# Reading a minibinder's interface with an mRNA interferase

Our starting design is a 79-residue minibinder that lays its second and third helices against an mRNA interferase from Planctomycetota.

The target, possibly one domain of a larger protein: MKRPSRGQVWLVNLEPVVGHEQGRVRPALVLSDDVLNHGPSGLVTVLPVTTRRRDIPLHLPLQAGTGGLDQDSWVLCDQVRTISRRRLLRSYGSVDKSVMSAIEELVRVALGL

The starting binder: DESAWIVTTRSPRELERSIADLRESARELRGFAREAARRGWREYFRAYAKHALLNLLALGVARVNLRLARARDRALGRQ

In silico complex, binder last:
Amino acid sequence: MKRPSRGQVWLVNLEPVVGHEQGRVRPALVLSDDVLNHGPSGLVTVLPVTTRRRDIPLHLPLQAGTGGLDQDSWVLCDQVRTISRRRLLRSYGSVDKSVMSAIEELVRVALGL
Amino acid sequence: DESAWIVTTRSPRELERSIADLRESARELRGFAREAARRGWREYFRAYAKHALLNLLALGVARVNLRLARARDRALGRQ
């Protein structure tokens, strides 16, 4: 069984929400440290990934092919989620260190750090 | 303009759900951090405490965004 690691893109089962939206299975980037990812909590912290362009500075563009994604995508650095590891369905691939550094910077901005 | 990035595109309902999730996750991570501290598991403690703090900071931002989203909806005559 493949373990999630920081910098990997995974297909995740994001919880269906009650009301006017549909539950979604969508890509997400693993932000949490591997100590947490592989530890006993069963939790990982992720950032959702979307193919919808909104031109928001906190949404980091990923070119098609990055992280194993076949379409241009955006990492939603302002929408941190912590979820059960069981919600991670399959891995796409990894982003490189320079992409992770950019993501970390945008998350710091989003949190006011 | 720097003020433009503060305005969230999420609805008040989406933000309320995010707030609930972040609060629950922060509580869970703090519990694991306390257990790691009791056992002397330094690496686990640091990871759990760090991510508990991350969730608490994200919670604070989400609460500000909820106030902004509600004000936006009132100004636009939305629910």

The binder's third helix runs past the target's Asp33, Val35 and Leu36 and on to Leu111 and Leu113. Its second helix meets the target's Ser41, Leu43 and Thr82. All structures and outcomes here are computed, and none has been confirmed by experiment.

Every mutation is in the binder, and each variant is compared with the parent sequence, the best design up to that point.

## 1. R13E

Q: Arg13, in the binder's second helix, has no steady contact with the target. Would R13E make the complex more or less stable?

A: More stable, the prediction says, so R13E joins the parent sequence. Glu13 makes no steady contact either. The binder's Arg17 loses its salt bridge to the target's Glu15, and the binder's Asp21 ends up near that same negative charge. Neither change explains the gain.

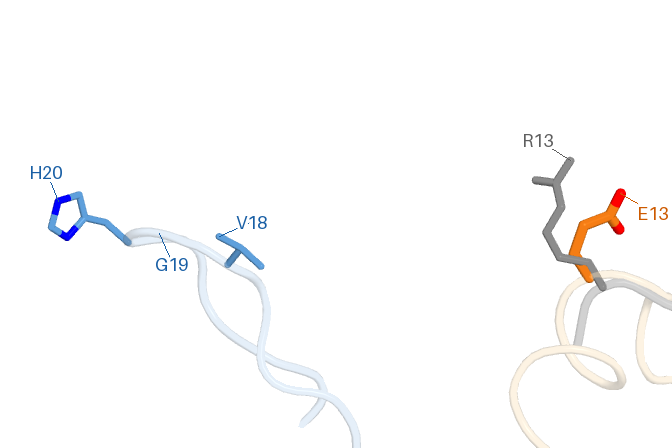
R13E near the target's Val18, Gly19 and His20, with the old side chain gray, the new one orange and target residues blue. The close-ups each come from a single predicted structure, whose polar contacts are dashed; the text goes by what most predictions agree on, which may be fewer bonds.

## 2. L29A, Y44P and N55K

Q: The binder's Leu29 rests on the target's Leu43, Tyr44 covers the target's Val35 and Pro40, and Asn55 hydrogen-bonds to the target's Thr82. Does it bind better with L29A, Y44P and N55K?

A: No, predicted binding is far worse, with no reliable placement on the target. Alanine shrinks a hydrophobic contact, proline can disrupt a helix, and lysine is a long, charged substitute for asparagine. Any of them could be responsible.

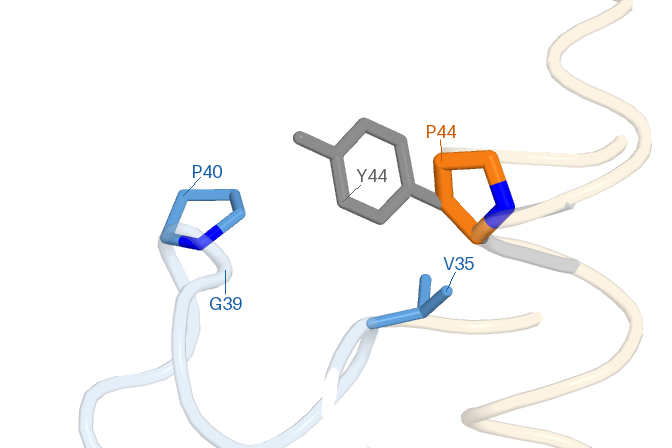
Y44P, overlaid on the parent's pose, with the target's Val35, Gly39 and Pro40.

## 3. L22D, S25T and Y48K

Q: The binder's Leu22 grazes the target's Val80. Ser25 sits against the target's Thr82 and hydrogen-bonds to its backbone, while Tyr48 lies on the target's Leu36 and Ser41. Should L22D, S25T and Y48K go into affinity maturation?

A: No, together they are predicted to undermine binding severely, and the binder's position becomes uncertain. Two charges replace largely nonpolar side chains, and threonine adds a branch at a close contact. Their separate costs are unknown.

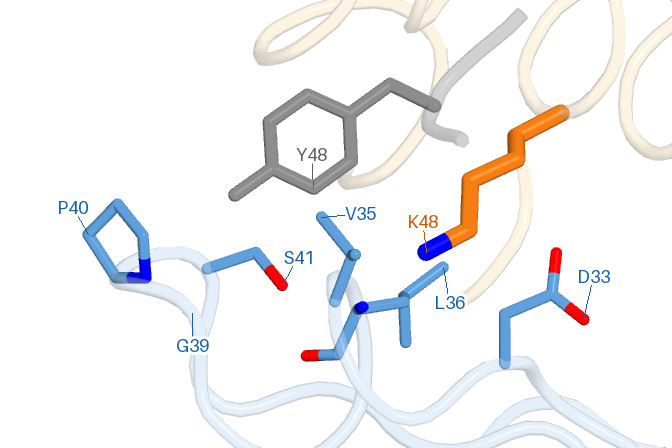
Y48K, overlaid on the parent's pose, with target residues including Leu36, Pro40 and Ser41.

## 4. R10N, F32Y and H51R

Q: The binder's loop residue Arg10 leans on the target's Gln79. In the helices, Phe32 meets the target's Ser41, and His51 nestles against its Ser32, Asp33 and Leu36. Do R10N, F32Y and H51R strengthen or weaken the complex?

A: They weaken the modelled complex greatly, leaving no dependable arrangement. Three contacts change at once, so this variant alone cannot single out a cause.

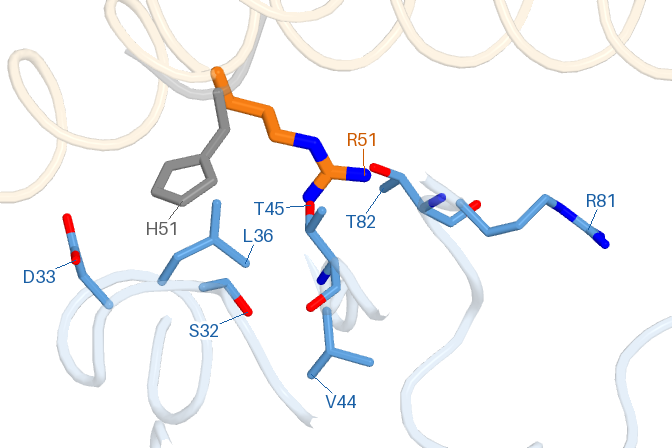
H51R, overlaid on the parent's pose, with target residues including Ser32, Asp33 and Leu36.

## 5. E28A

Q: Glu28, in the binder's second helix, only brushes the target's Leu43. What does E28A do to binding?

A: It leaves predicted binding about unchanged and is not kept. Alanine still brushes Leu43, and the binder's Trp5 picks up a contact with the target's Pro57. The glutamate's charge seems to contribute little.

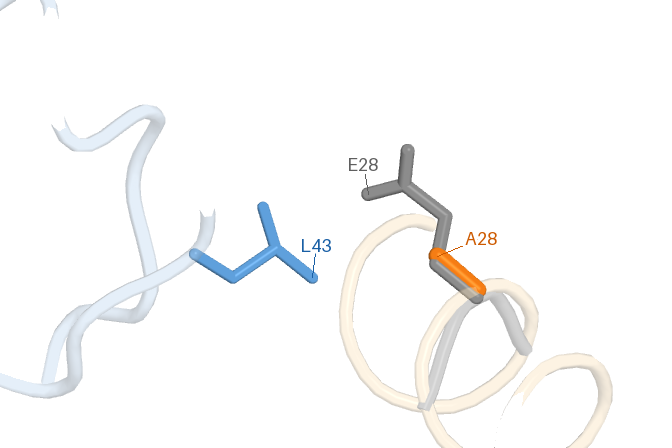
E28A beside the target's Leu43.

## 6. H51R

Q: His51, in the binder's third helix, touches the target's Ser32, Asp33 and Leu36. How does H51R alone affect affinity?

A: Predicted affinity drops sharply, and the binder finds no convincing seat. Pairing arginine with Asp33 sounds attractive, but the site probably cannot accommodate such a long, charged side chain. This mutation would be enough to account for variant 4.

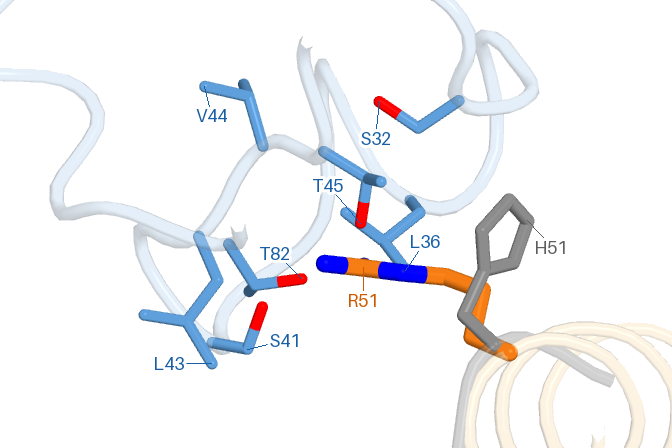
H51R, overlaid on the parent's pose, with target residues including Ser32, Leu36 and Thr45.

## 7. R17M, H51K and V61I

Q: The binder's Arg17 now has no steady partner, His51 sits by the target's Ser32, Asp33 and Leu36, and Val61 skims its Ala110 and Leu111. Would R17M, H51K and V61I make the complex more or less stable?

A: Much less stable in the prediction, which settles on no trustworthy pose. Lysine is long and positive like arginine, making H51K the natural suspect, though the other mutations may contribute.

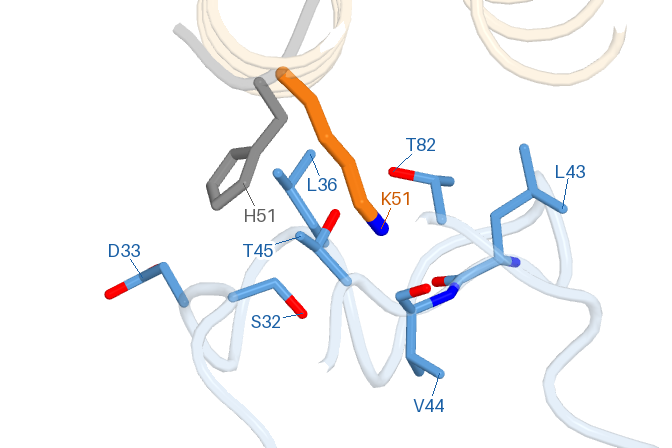
H51K with target residues including Ser32, Asp33 and Leu36.

## 8. F32S

Q: Phe32, in the binder's second helix, presses against the target's Ser41. Is binding better with F32S?

A: No, it is predicted to be far worse, and the docking becomes unreliable. Serine probably cannot replace the ring's broad nonpolar surface, which may also help brace the binder's own helices.

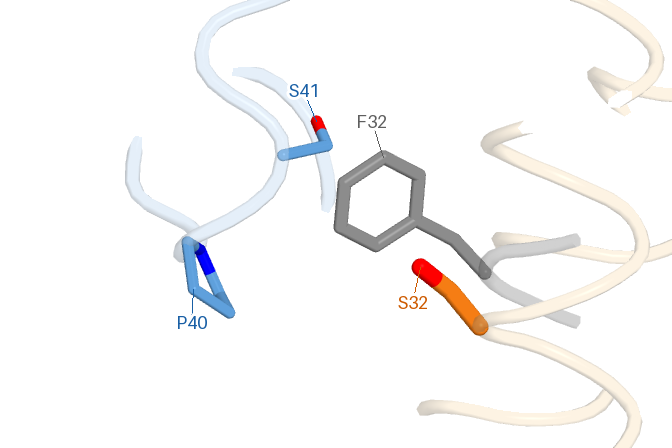
F32S beside the target's Pro40 and Ser41.

## 9. H51N

Q: The binder's His51 contacts the target's Ser32, Asp33 and Leu36. Does H51N belong in affinity maturation?

A: Yes, it boosts predicted binding and enters the parent sequence. Asn51 keeps the Leu36 contact, gives up the other two and hydrogen-bonds to the target's Thr45. Elsewhere, the binder's Asp21 no longer sits near the target's Glu15, while Ser25 and Leu54 lose packing against the target's Thr82 and Val80, respectively. A compact, neutral amide seems to fit where long positive side chains do not.

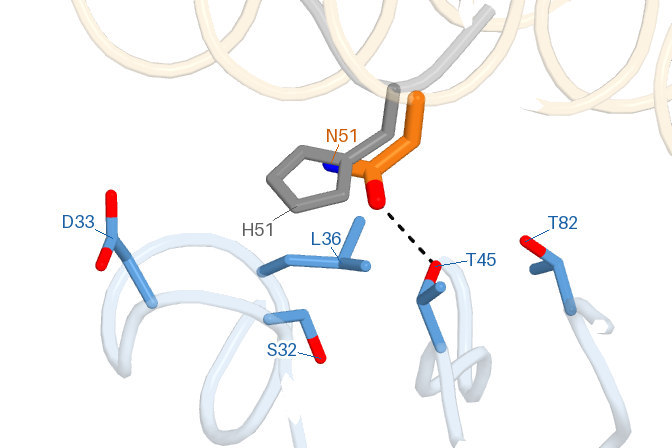
H51N with target residues including Asp33, Leu36 and Thr45.

## 10. L57I

Q: Leu57, in the binder's third helix, lies against the target's Leu111 and Leu113. Does L57I strengthen or weaken the complex?

A: Neither, by the prediction, so leucine stays. Isoleucine reaches both partners, and the binder's Leu54 gains packing against the target's Val80 and Leu111. This greasy patch apparently accepts either shape.

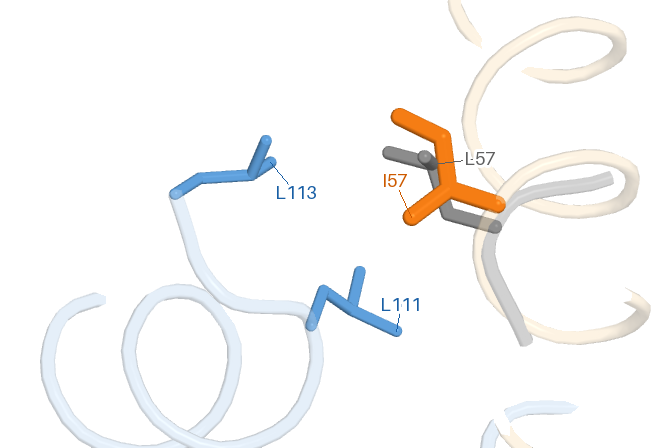
L57I with the target's Leu111 and Leu113.

## 11. D1S, T9D and E24R

Q: The binder's Thr9, in a loop, hydrogen-bonds to the target's Arg54. Its terminal Asp1 and helical Glu24 have no steady target contacts. What do D1S, T9D and E24R do to binding?

A: They enhance predicted binding, and all three pass into the parent sequence. Asp9 forms a salt bridge with Arg54, and the binder's Glu28 settles against the target's Leu43. The binder's Ser1 and Arg24 make no steady contact. The charge pair is the most visible change, but the gain belongs to the trio.

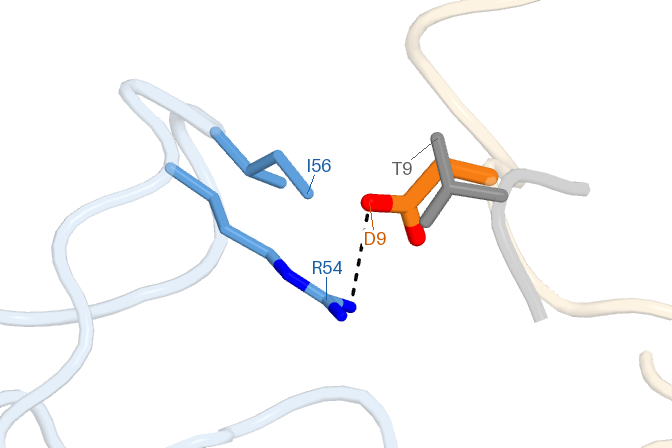
T9D with the target's Arg54 and Ile56.

## 12. V7P, S25E and L54Q

Q: Val7, in the binder's first helix, has no steady target contact. Ser25 hydrogen-bonds to the backbone of the target's Thr82, and Leu54 rests on the target's Leu111. How do V7P, S25E and L54Q affect affinity?

A: Computed affinity falls steeply. Pro7 stays out of contact, Gln54 still meets Leu111, and Glu25 keeps the backbone bond, packs against Thr82 and adds a salt bridge to the target's Arg81. But the binder shifts: its Glu28, Tyr44 and Lys50 lose contacts with the target's Leu43, Gly39 and Asp33, respectively. Extra bulk at 25, polarity at 54 or proline in a helix could each be to blame.

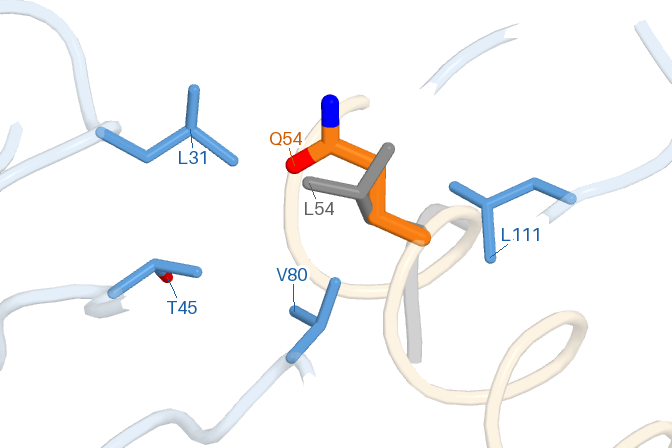
L54Q with the target's Leu31, Thr45, Val80 and Leu111.

## 13. D9N, S25A and N55D

Q: The binder's Asp9 pairs with the target's Arg54, while Ser25 and Asn55 both hydrogen-bond to the target's Thr82. Would D9N, S25A and N55D make the complex more or less stable?

A: Far less stable, as modelled, with no clear binding position. Alanine lacks serine's hydroxyl and aspartate lacks asparagine's hydrogen-bond donor, so both links to Thr82 may suffer. That is plausible, but neither mutation is isolated here.

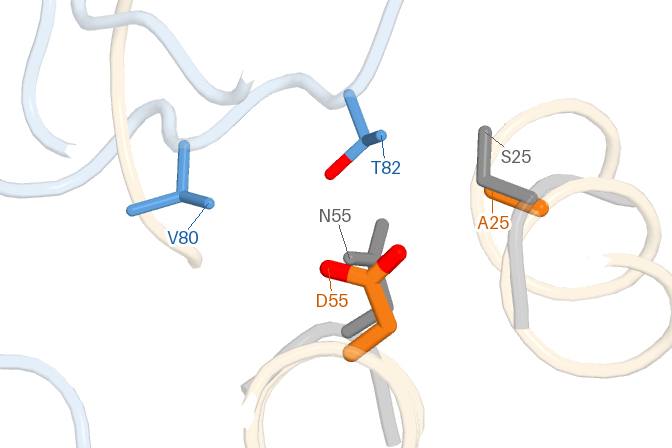
N55D and S25A, overlaid on the parent's pose, with the target's Val80 and Thr82.

## 14. A52E

Q: Ala52, in the binder's third helix, makes no steady contact with the target. Does A52E improve binding?

A: No, predicted binding is about the same, and alanine stays. Glu52 finds no partner either, which probably explains why the charge is tolerated.

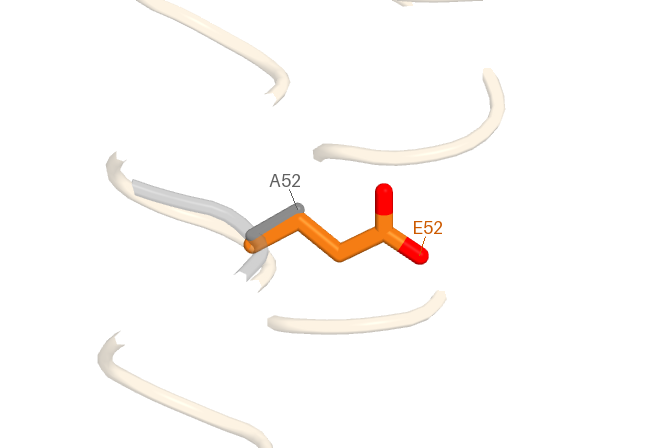
A52E, with no target residue close enough to draw.

## 15. E13R

Q: The binder's Glu13 has no steady target contact. Should E13R, which restores the original arginine, go into affinity maturation?

A: It is optional, since predicted binding seems unaffected, and the parent sequence keeps Glu13. Arginine again finds no steady partner. The benefit in variant 1 therefore does not look like a general preference for negative charge here.

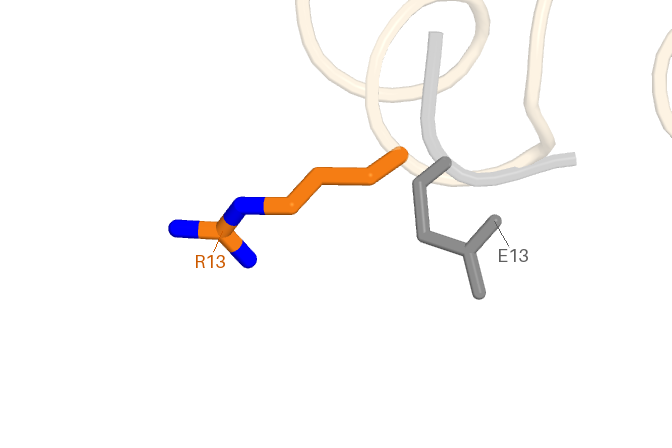
E13R, with no target residue near enough to show.

## 16. D9F

Q: The binder's Asp9 makes a salt bridge with the target's Arg54. Does D9F strengthen or weaken the complex?

A: It does neither in the prediction, so Asp9 remains. Phenylalanine lies against the target's Arg54, Ile56 and His59. Packing appears to substitute for the charge pair, suggesting that the salt bridge is not essential.

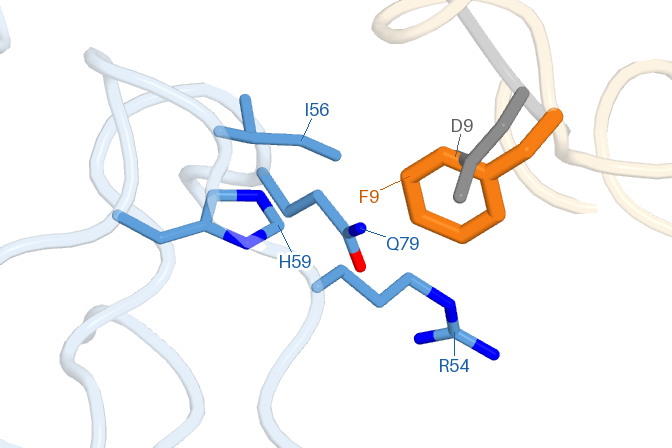
D9F with the target's Arg54, Ile56, His59 and Gln79.

## 17. E43A

Q: Glu43, in the binder's third helix, makes glancing contact with the target's Val35. What does E43A do to binding?

A: Expected binding hardly changes, and the mutation is left out. Alanine keeps the same light touch, so the rest of the glutamate probably adds little.

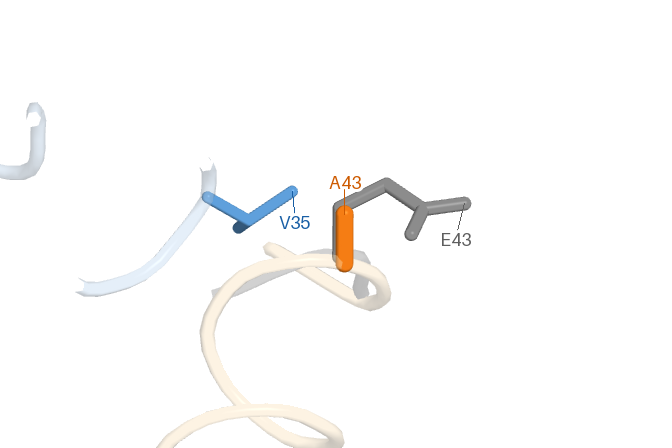
E43A beside the target's Val35.

## 18. S25N

Q: Ser25, in the binder's second helix, hydrogen-bonds to the backbone of the target's Thr82. How does S25N affect affinity?

A: Predicted affinity decreases greatly, and serine stays. Asn25 keeps the bond and packs against Thr82, and the binder's Glu14 gains a salt bridge to the target's Arg24. However, the binder's Phe32 loses contact with the target's Leu43. The larger side chain may disturb how the helix sits, although the contacts only partly explain so large a loss.

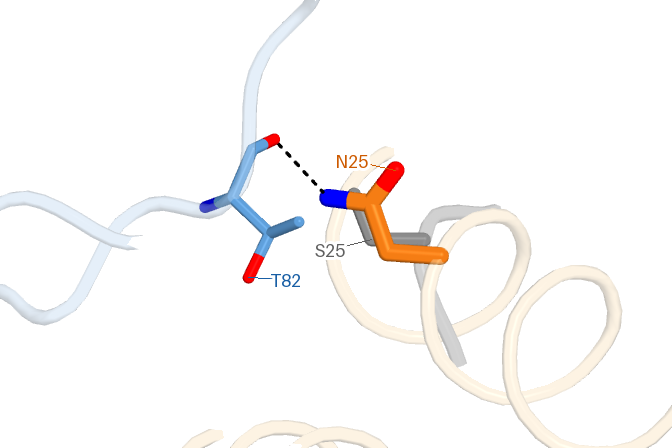
S25N beside the target's Thr82.

## The resulting design

The best design is variant 11, which carries D1S, T9D, R13E, E24R and H51N. Its modelled interface is confident, and its predicted binding is far better than the starting design's.

Its sequence: SESAWIVTDRSPEELERSIADLRRSARELRGFAREAARRGWREYFRAYAKNALLNLLALGVARVNLRLARARDRALGRQ

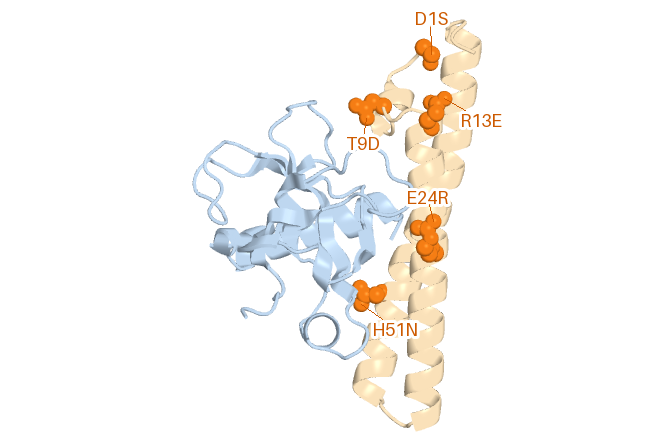
The final complex, with the target pale blue, the binder pale orange and side chains that differ from the start as orange spheres.

## What this target wants from a binder

The predictions favor hydrophobic coverage of two target patches. The binder's Leu29, Phe32, Tyr44, Ala47 and Tyr48 cover the area around the target's Val35, Leu36, Ser41 and Leu43, with the clearest evidence for a large side chain at 32. The binder's Leu54, Leu57 and Val61 meet the target's Leu111, and position 57, which also reaches Leu113, accepts isoleucine.

Between these patches, the predictions favor compact, neutral hydrogen-bonding residues: Asn51 for the target's Thr45, and Ser25 and Asn55 for its Thr82. Every variant replacing Ser25 or Asn55 fares far worse, though only S25N is tested alone.

The binder's Asp9, Asp21 and Lys50 form salt bridges with the target's Arg54, Arg81 and Asp33, respectively, but phenylalanine serves about as well at 9. Binder positions 13, 28, 43 and 52 look tolerant in the later or single changes tried.

The predictions argue against arginine and probably lysine at 51, against shrinking Phe32 to serine, and against enlarging Ser25, even when the variant gains a salt bridge.